Designing a minibinder against a DUF4259 domain-containing protein

The target is a DUF4259 domain-containing protein from Sphingomonadales.

Target sequence: MGAWGSKFDENDDAADWLDEFESSPNWLSVDAALDLGEDYVEAPEASIVLAACEVVAAGLGNASPQLSETVVAWAKANSTDAAQRKSAAKHAAERVRDDSELQELWSEAEEFSEWQRHVDETISRL

Starting binder sequence: GKNVKIAKAFVFPAEKDGDKYIWTVAFDYEDENGEPMSAVADMPAEDLDAEPDVDAVAALLKEVAGYEGATVEYDGSEVEEDYTLLNFTVIN

Predicted structure:
Amino acid sequence: MGAWGSKFDENDDAADWLDEFESSPNWLSVDAALDLGEDYVEAPEASIVLAACEVVAAGLGNASPQLSETVVAWAKANSTDAAQRKSAAKHAAERVRDDSELQELWSEAEEFSEWQRHVDETISRL
Amino acid sequence: GKNVKIAKAFVFPAEKDGDKYIWTVAFDYEDENGEPMSAVADMPAEDLDAEPDVDAVAALLKEVAGYEGATVEYDGSEVEEDYTLLNFTVIN
Repeated sequence: MGAWGSKFDENDDAADWLDEFESSPNWLSVDAALDLGEDYVEAPEASIVLAACEVVAAGLGNASPQLSETVVAWAKANSTDAAQRKSAAKHAAERVRDDSELQELWSEAEEFSEWQRHVDETISRL
Repeated sequence: GKNVKIAKAFVFPAEKDGDKYIWTVAFDYEDENGEPMSAVADMPAEDLDAEPDVDAVAALLKEVAGYEGATVEYDGSEVEEDYTLLNFTVIN
């Protein structure tokens, strides 16, 4: 599976996760994505973390315009649940930014600083 | 006559945010038409063990919900495992 851009939804793993999420929105899927443990974070899991973080950000009232309106509406209707996950989302996104296979792969691309800016922008909305 | 609304604040435990401390506060409130609304905002805390100041939470509610001209009465709190719930009556 591949990527066609550096934004959170511009790769197959995140796009597939978001499609499934939109069909049956729930916080268990978000919690599963954010629960990284101590093991090395591989690129597919890291991409899904960033997508799950965008769901949390939407529930905080800080949705990306890239996130579907259906997902945004659901997250905003569940804002207390999003608030409960704010800290976990922020830490998971920082882990992806700083210590993941996704970061390592992007570090070899011309678009690395663009990807870093996108992740930092996601973190700034948490 | 006066318009009466109910609002709730869910105050999550204080956390370190960079070199400062914050509470994350989620609000459930009503708009002008009585429709349910939600918002989340940060409130500065002195340390991880600080207790939230009810007057500060009420002031934040007024700002978030646009209730600056209303009277906001505190109706008590419930300490839950994951947050403290503060209840308010809003009178315009």

All structures and effects on binding described here are computed, and none has been tested by experiment.

The first design makes the edits S38A, V40Y and D82L in the starting binder, our initial baseline. On the binder's fourth strand, Ser38 grazes target Lys76 and Ser79, while Val40 rests against target Leu60, Ser79 and Ala83. Binder Asp82, in a loop, hydrogen-bonds to target Gln84. Against the baseline, predicted binding is far worse, and no reliable bound arrangement emerges. Tyrosine may be too large for the valine's place, but the three effects cannot be separated.

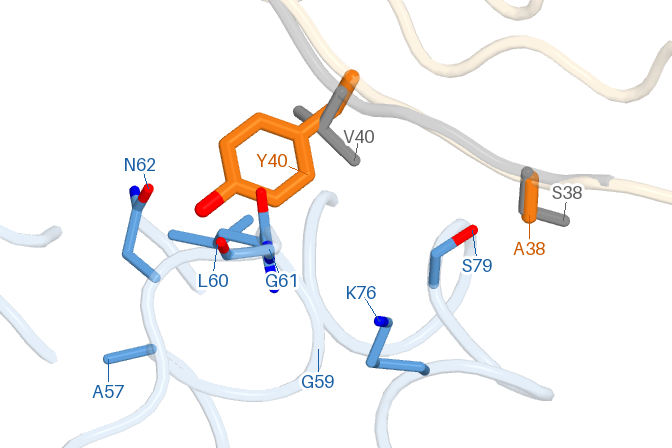
V40Y and S38A are overlaid on the baseline pose near target Leu60, Lys76 and Ser79, with old side chains gray, new ones orange and target residues blue. Here and below, any dashes link polar atoms that lie close in one sampled model; the text follows the consensus of the predictions, so the two can differ.

T24A shortens a threonine on the binder's third strand that lies against target Ala83 and Lys86 and hydrogen-bonds to the lysine. Placed in the baseline, it shifts predicted binding sharply for the worse. The model no longer settles on a complex, probably because alanine lacks both the hydroxyl and the branched shape of threonine.

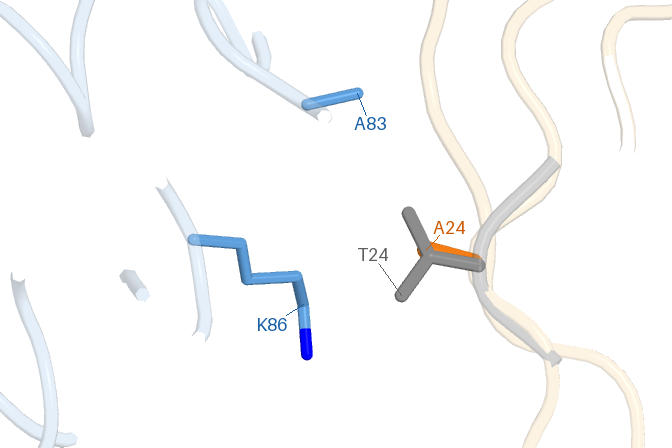
T24A is shown beside target Ala83 and Lys86.

S38N puts an amide in place of the binder serine that brushes target Lys76 and Ser79. Think of it as a predicted upgrade to binding. Asn38 forms a hydrogen bond to target Ser79, suggesting that the longer polar side chain spans a gap that serine leaves open. This design becomes the baseline.

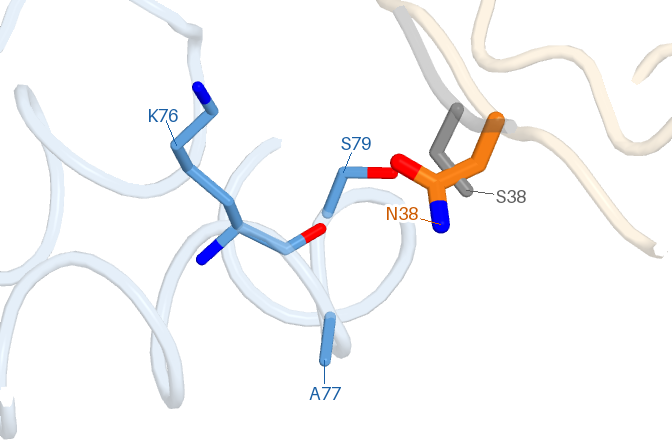
S38N is shown with target Lys76, Ala77 and Ser79.

The next design combines P13D, N38S and E81P. Binder loop residues Pro13 and Glu81 have no lasting contact with the target, whereas Asn38 bonds to target Ser79. Relative to the baseline, the modeled interaction is weaker. Ser38 returns to a glancing contact, and the loop positions still have no partner. The lost hydrogen bond is the simplest explanation, although removing and adding prolines could also affect the backbone.

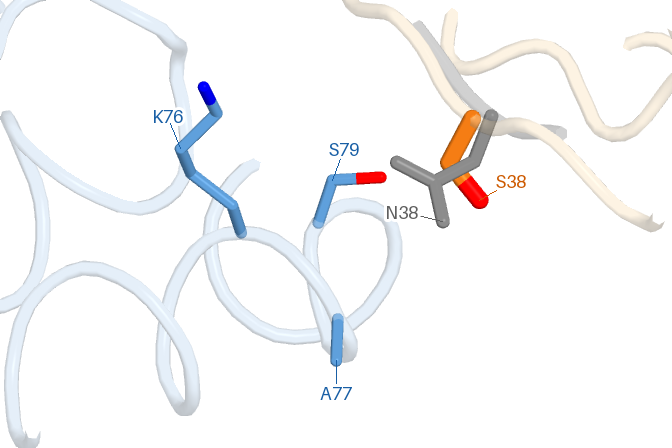
N38S appears beside target Lys76, Ala77 and Ser79.

F12Y, E15N and D42Y are made together. In the binder, loop residue Phe12 lies against target Ala83 and Gln84, Glu15 on the second strand hydrogen-bonds to target Ser87, and Asp42 on the fourth forms a salt bridge with target Lys86. Predicted binding deteriorates greatly, and the binder cannot be placed with confidence. Removing the negative charge beside the lysine is one plausible cause, but either of the other edits could contribute.

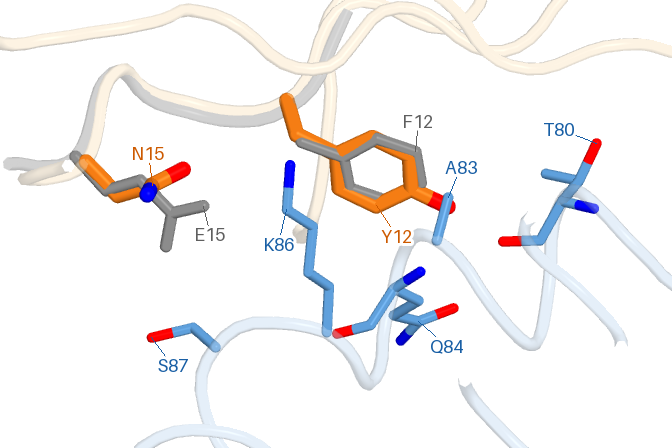
F12Y and E15N are overlaid on the baseline pose near target Ala83, Gln84 and Ser87.

N38L exchanges the binder asparagine that bonds to target Ser79 for a hydrophobic residue of similar size. The prediction is far worse than for the baseline, with no dependable complex. Leucine's side chain cannot form hydrogen bonds, so the advantage of asparagine over serine probably depends on polarity as well as reach.

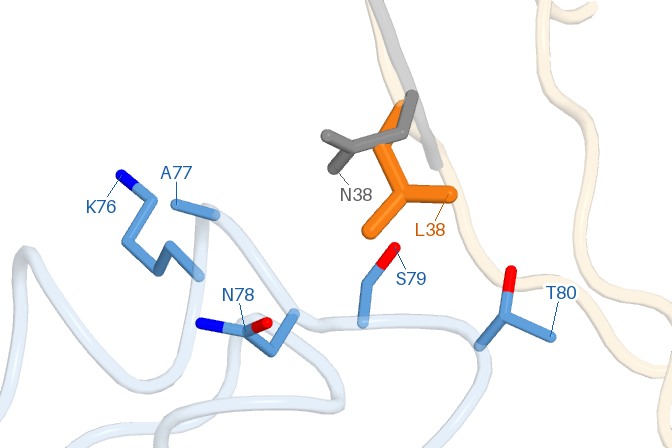
N38L is overlaid on the baseline pose beside target Lys76 through Thr80.

Another design carries D28Q, V40D and D42W. Binder Asp28, on the third strand, skims target Thr80; Val40 sits against target Leu60, Ser79 and Ala83; and Asp42 pairs with target Lys86. In the baseline, these edits shift computed binding very unfavorably and leave the binder's placement uncertain. Burying a charge beside a leucine and replacing a salt bridge with a bulky ring could each be costly.

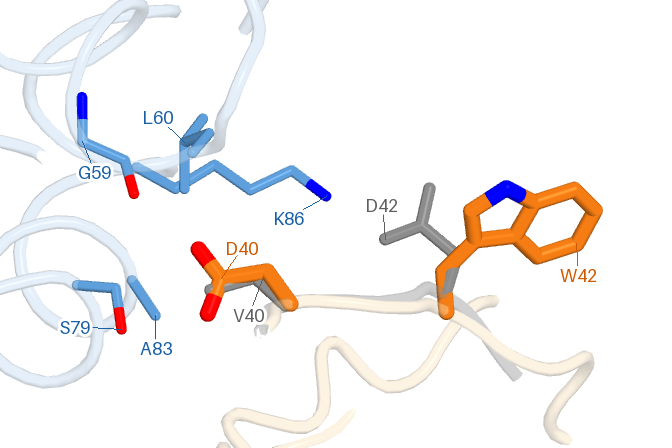
V40D and D42W are overlaid on the baseline pose near target Leu60, Ala83 and Lys86.

D17E lengthens an acidic side chain on the binder's second strand that forms a salt bridge with target Lys90. Think of it as neutral for predicted binding. Glu17 makes only light contact with target Lys86 and Lys90, which suggests that the original bridge is dispensable, at least while a negative charge stays nearby. The baseline keeps Asp17.

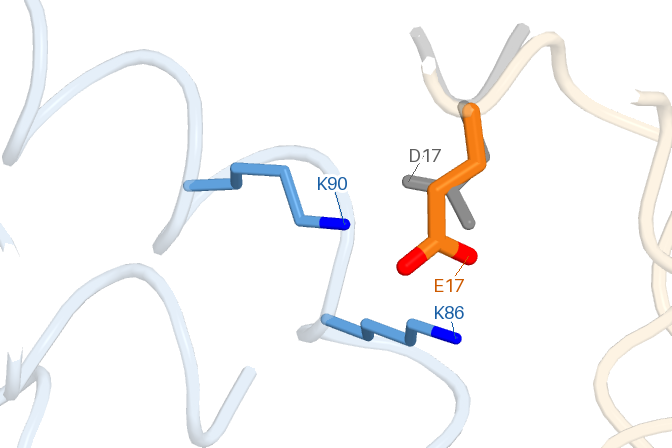
D17E is shown with target Lys86 and Lys90.

D31N, N38S and A58I come next. Binder Asp31, on the third strand, and Ala58, in the first helix, have no steady target partner, while Asn38 bonds to target Ser79. Relative to the baseline, the edits weaken the predicted interaction. Asn31 and Ile58 gain no contact, and Ser38 only brushes the target. Two designs containing N38S have now fallen behind, which points to the missing hydrogen bond.

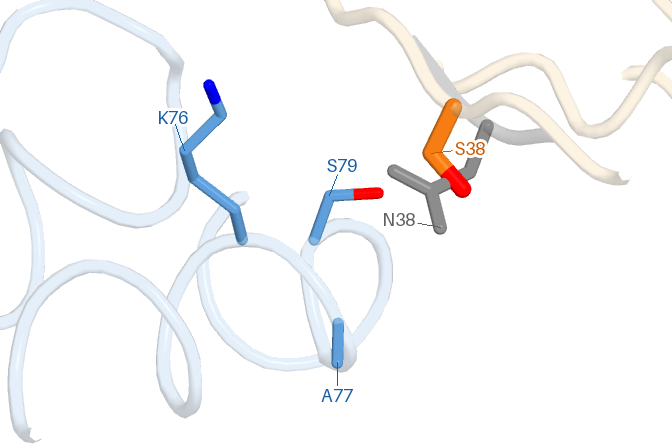
N38S is drawn with target Lys76, Ala77 and Ser79.

F10V replaces an aromatic ring on the binder's first strand that leans against target Thr80. Modeled binding deteriorates greatly relative to the baseline, and no convincing complex forms. Valine is also hydrophobic, but it is probably too short to cover the threonine as the ring does.

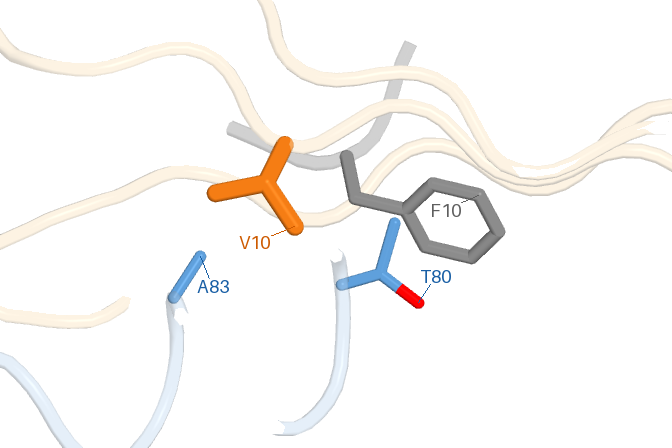
F10V is shown near target Thr80 and Ala83.

A39V enlarges a residue on the binder's fourth strand that just reaches target Ser79. Against the baseline, predicted binding is far worse. Val39 makes the same faint contact, but neighboring Asn38 loses its hydrogen bond to that serine. The branched side chain may disturb how the strand sits, although the lost bond alone hardly explains so large a drop.

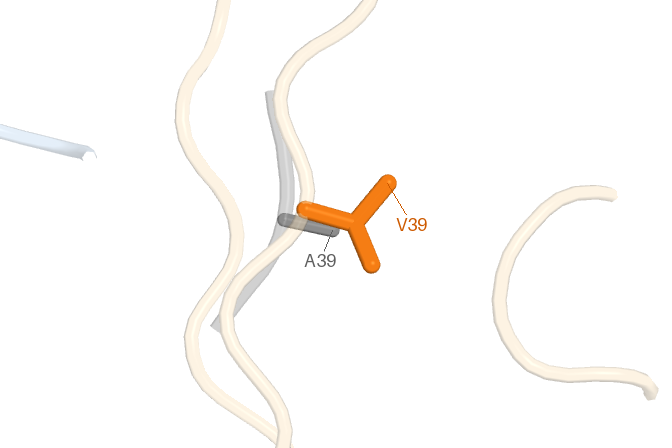
A39V is shown on the binder, with no target residue near enough to draw.

E15D shortens the binder glutamate that hydrogen-bonds to target Ser87. It leaves predicted binding about where it was, and the baseline is retained. Asp15 makes the same bond, so this contact appears to accommodate either length of acidic side chain.

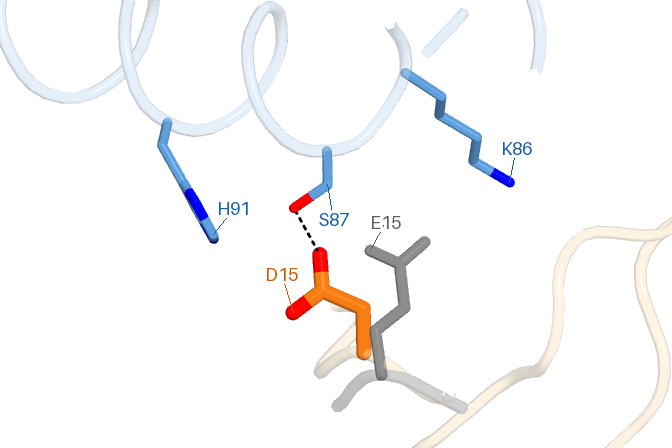
E15D is shown near target Lys86, Ser87 and His91.

V40S puts a small polar residue in place of the binder valine that rests on target Leu60, Ser79 and Ala83. Think of it as a large predicted downgrade to binding, with no well-defined complex. This single edit suggests that the patch needs nonpolar bulk, and the earlier tyrosine and aspartate designs are consistent with a preference for something compact and hydrophobic.

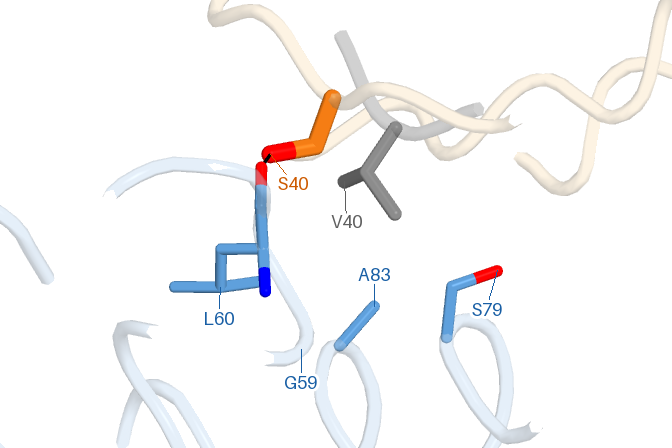
V40S is shown with target Gly59, Leu60, Ser79 and Ala83.

E15A trims to a methyl group the binder side chain that bonds to target Ser87. The modeled interaction is neither appreciably stronger nor weaker, and the baseline stands. Ala15 has no steady target contact, so the bond to the serine apparently contributes little.

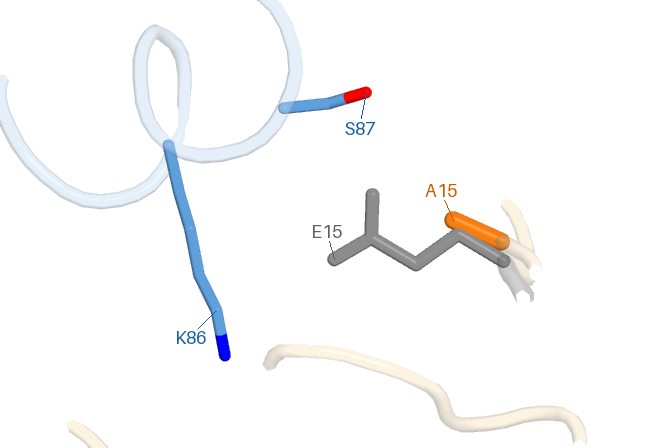
E15A is shown beside target Lys86 and Ser87.

D28K reverses the charge of the binder aspartate that skims target Thr80. Relative to the baseline, computed binding deteriorates sharply. Lys28 still grazes the threonine, while binder Asn38 loses its bond to target Ser79. A long, positive side chain may nudge the binder out of position on this lysine-bearing face, although the local contact does not explain the loss.

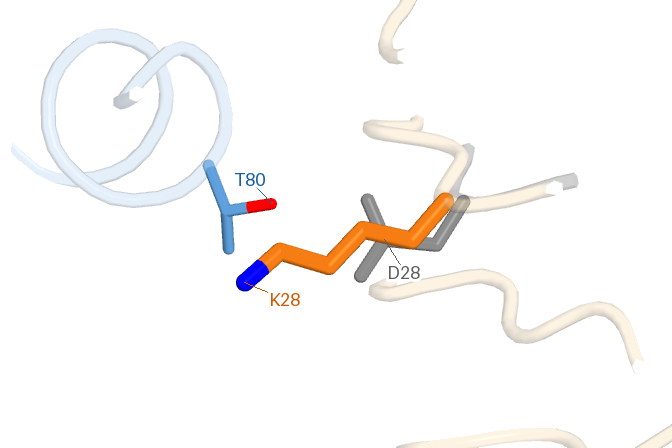
D28K is shown beside target Thr80.

D17E, D28E and D82E each lengthen a binder aspartate by one carbon. Asp17 pairs with target Lys90, Asp28 brushes target Thr80, and Asp82 bonds to target Gln84. Predicted binding is better, and this design becomes the baseline. Glu17 forms salt bridges with both target Lys86 and Lys90, Glu28 hydrogen-bonds to target Thr80, and Glu82 lies against target Gln84 while keeping the hydrogen bond. Binder Asn38 trades its bond to target Ser79 for one to the backbone of target Ala77. Extra reach is the likely benefit. Since D17E alone is neutral, the gain presumably needs at least one of the other edits.

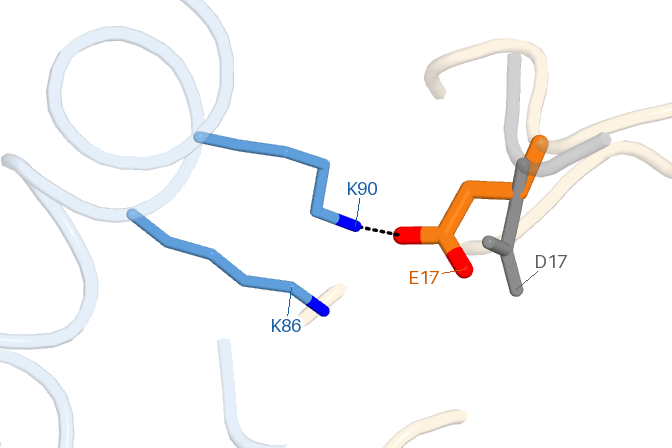
D17E is drawn with target Lys86 and Lys90.

F12Y adds a hydroxyl to the binder ring that lies against target Ala83 and Gln84. Placed in the new baseline, it shifts predicted binding very unfavorably. Tyr12 keeps that packing and hydrogen-bonds to the backbone of target Thr80, but binder Glu82 loses its bond to target Gln84. The hydroxyl may crowd its neighbors or be costly to strip of water, so a new hydrogen bond need not be a net gain.

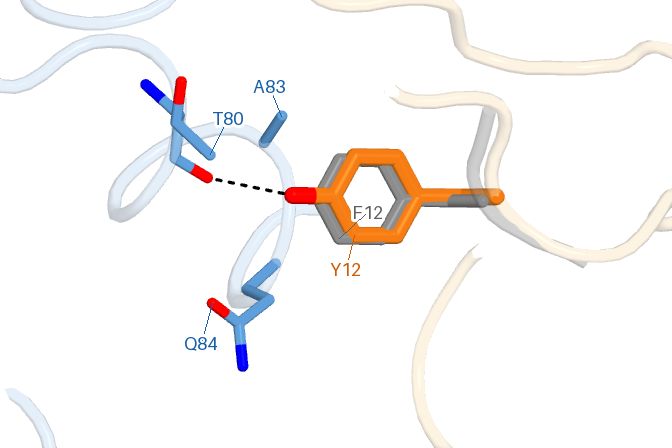
F12Y is shown with target Thr80, Ala83 and Gln84.

T24L, N38S and L85V are made together. Binder Thr24 touches target Ala83 and bonds to target Lys86, Asn38 bonds to the backbone of target Ala77, and Leu85, on the binder's sixth strand, has no steady partner. Think of the set as a large predicted downgrade from the baseline, with the bound arrangement left unresolved. Earlier designs suggest that losing Thr24 and Asn38 both matter, though their shares are unknown.

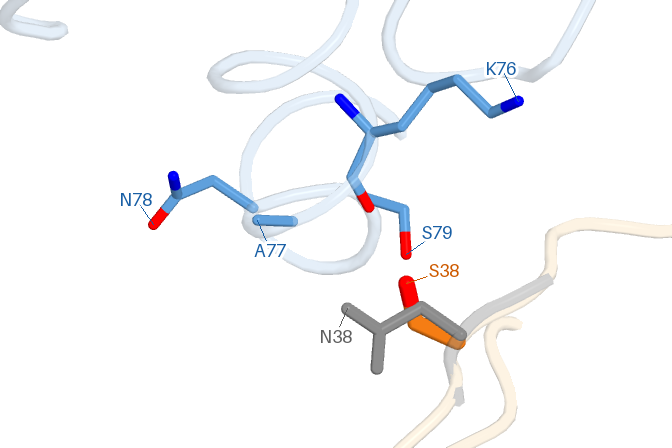
N38S is overlaid on the baseline pose beside target Lys76 through Ser79.

Another design combines F10Y, F12H and E28K. Binder Phe10 covers target Thr80, Phe12 lies against target Ala83 and Gln84, and Glu28 bonds to target Thr80. Relative to the baseline, the modeled interaction is weaker, and the binder adopts a different pose. Tyr10 meets target Leu28, Ala32 and Asp35 and hydrogen-bonds to the aspartate, while His12 rests on target Leu28. Binder Lys28 touches target Ala32 and bonds to the backbones of target Ala32 and Asp35. The edits probably undermine the original site together, and the new contacts appear not to compensate.

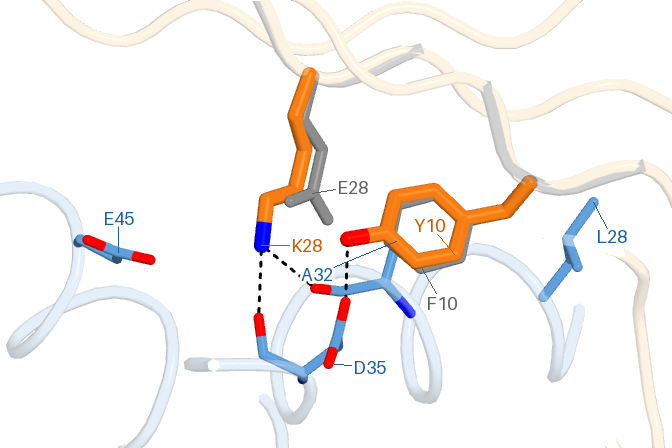
F10Y and E28K are shown with the earlier binder overlaid on the new pose, near target Leu28, Ala32, Asp35 and Glu45.

The best design overall carries S38N, D17E, D28E and D82E. It is predicted to bind far better than the starting binder, and its interface is modeled with confidence.

Final binder sequence: GKNVKIAKAFVFPAEKEGDKYIWTVAFEYEDENGEPMNAVADMPAEDLDAEPDVDAVAALLKEVAGYEGATVEYDGSEVEEEYTLLNFTVIN

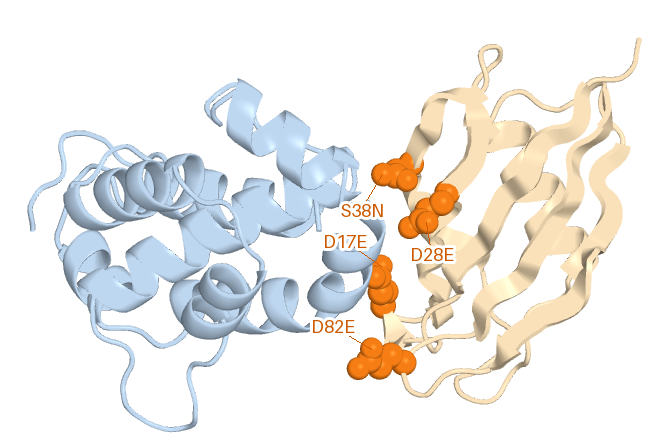
The final complex is shown with the target pale blue, the binder pale orange and the side chains that differ from the start as orange spheres.

The predictions favor a binder that covers target Leu60 and the largely helical stretch from Ala77 to Lys90. Its packing comes from phenylalanines at binder positions 10 and 12, Ala26, a compact hydrophobic Val40, and Thr24, which also hydrogen-bonds to target Lys86. Around these, the models prefer polar side chains with enough reach: asparagine at 38 and, as a set, glutamates at 17, 28 and 82. Binder Asp42 supplies another salt bridge to target Lys86, although its contribution is never isolated, and position 15 tolerates aspartate or alanine. The predictions argue against valine at 10, tyrosine at 12, alanine at 24, a positive charge at 28, serine or leucine at 38, added bulk at 39 and a polar side chain at 40.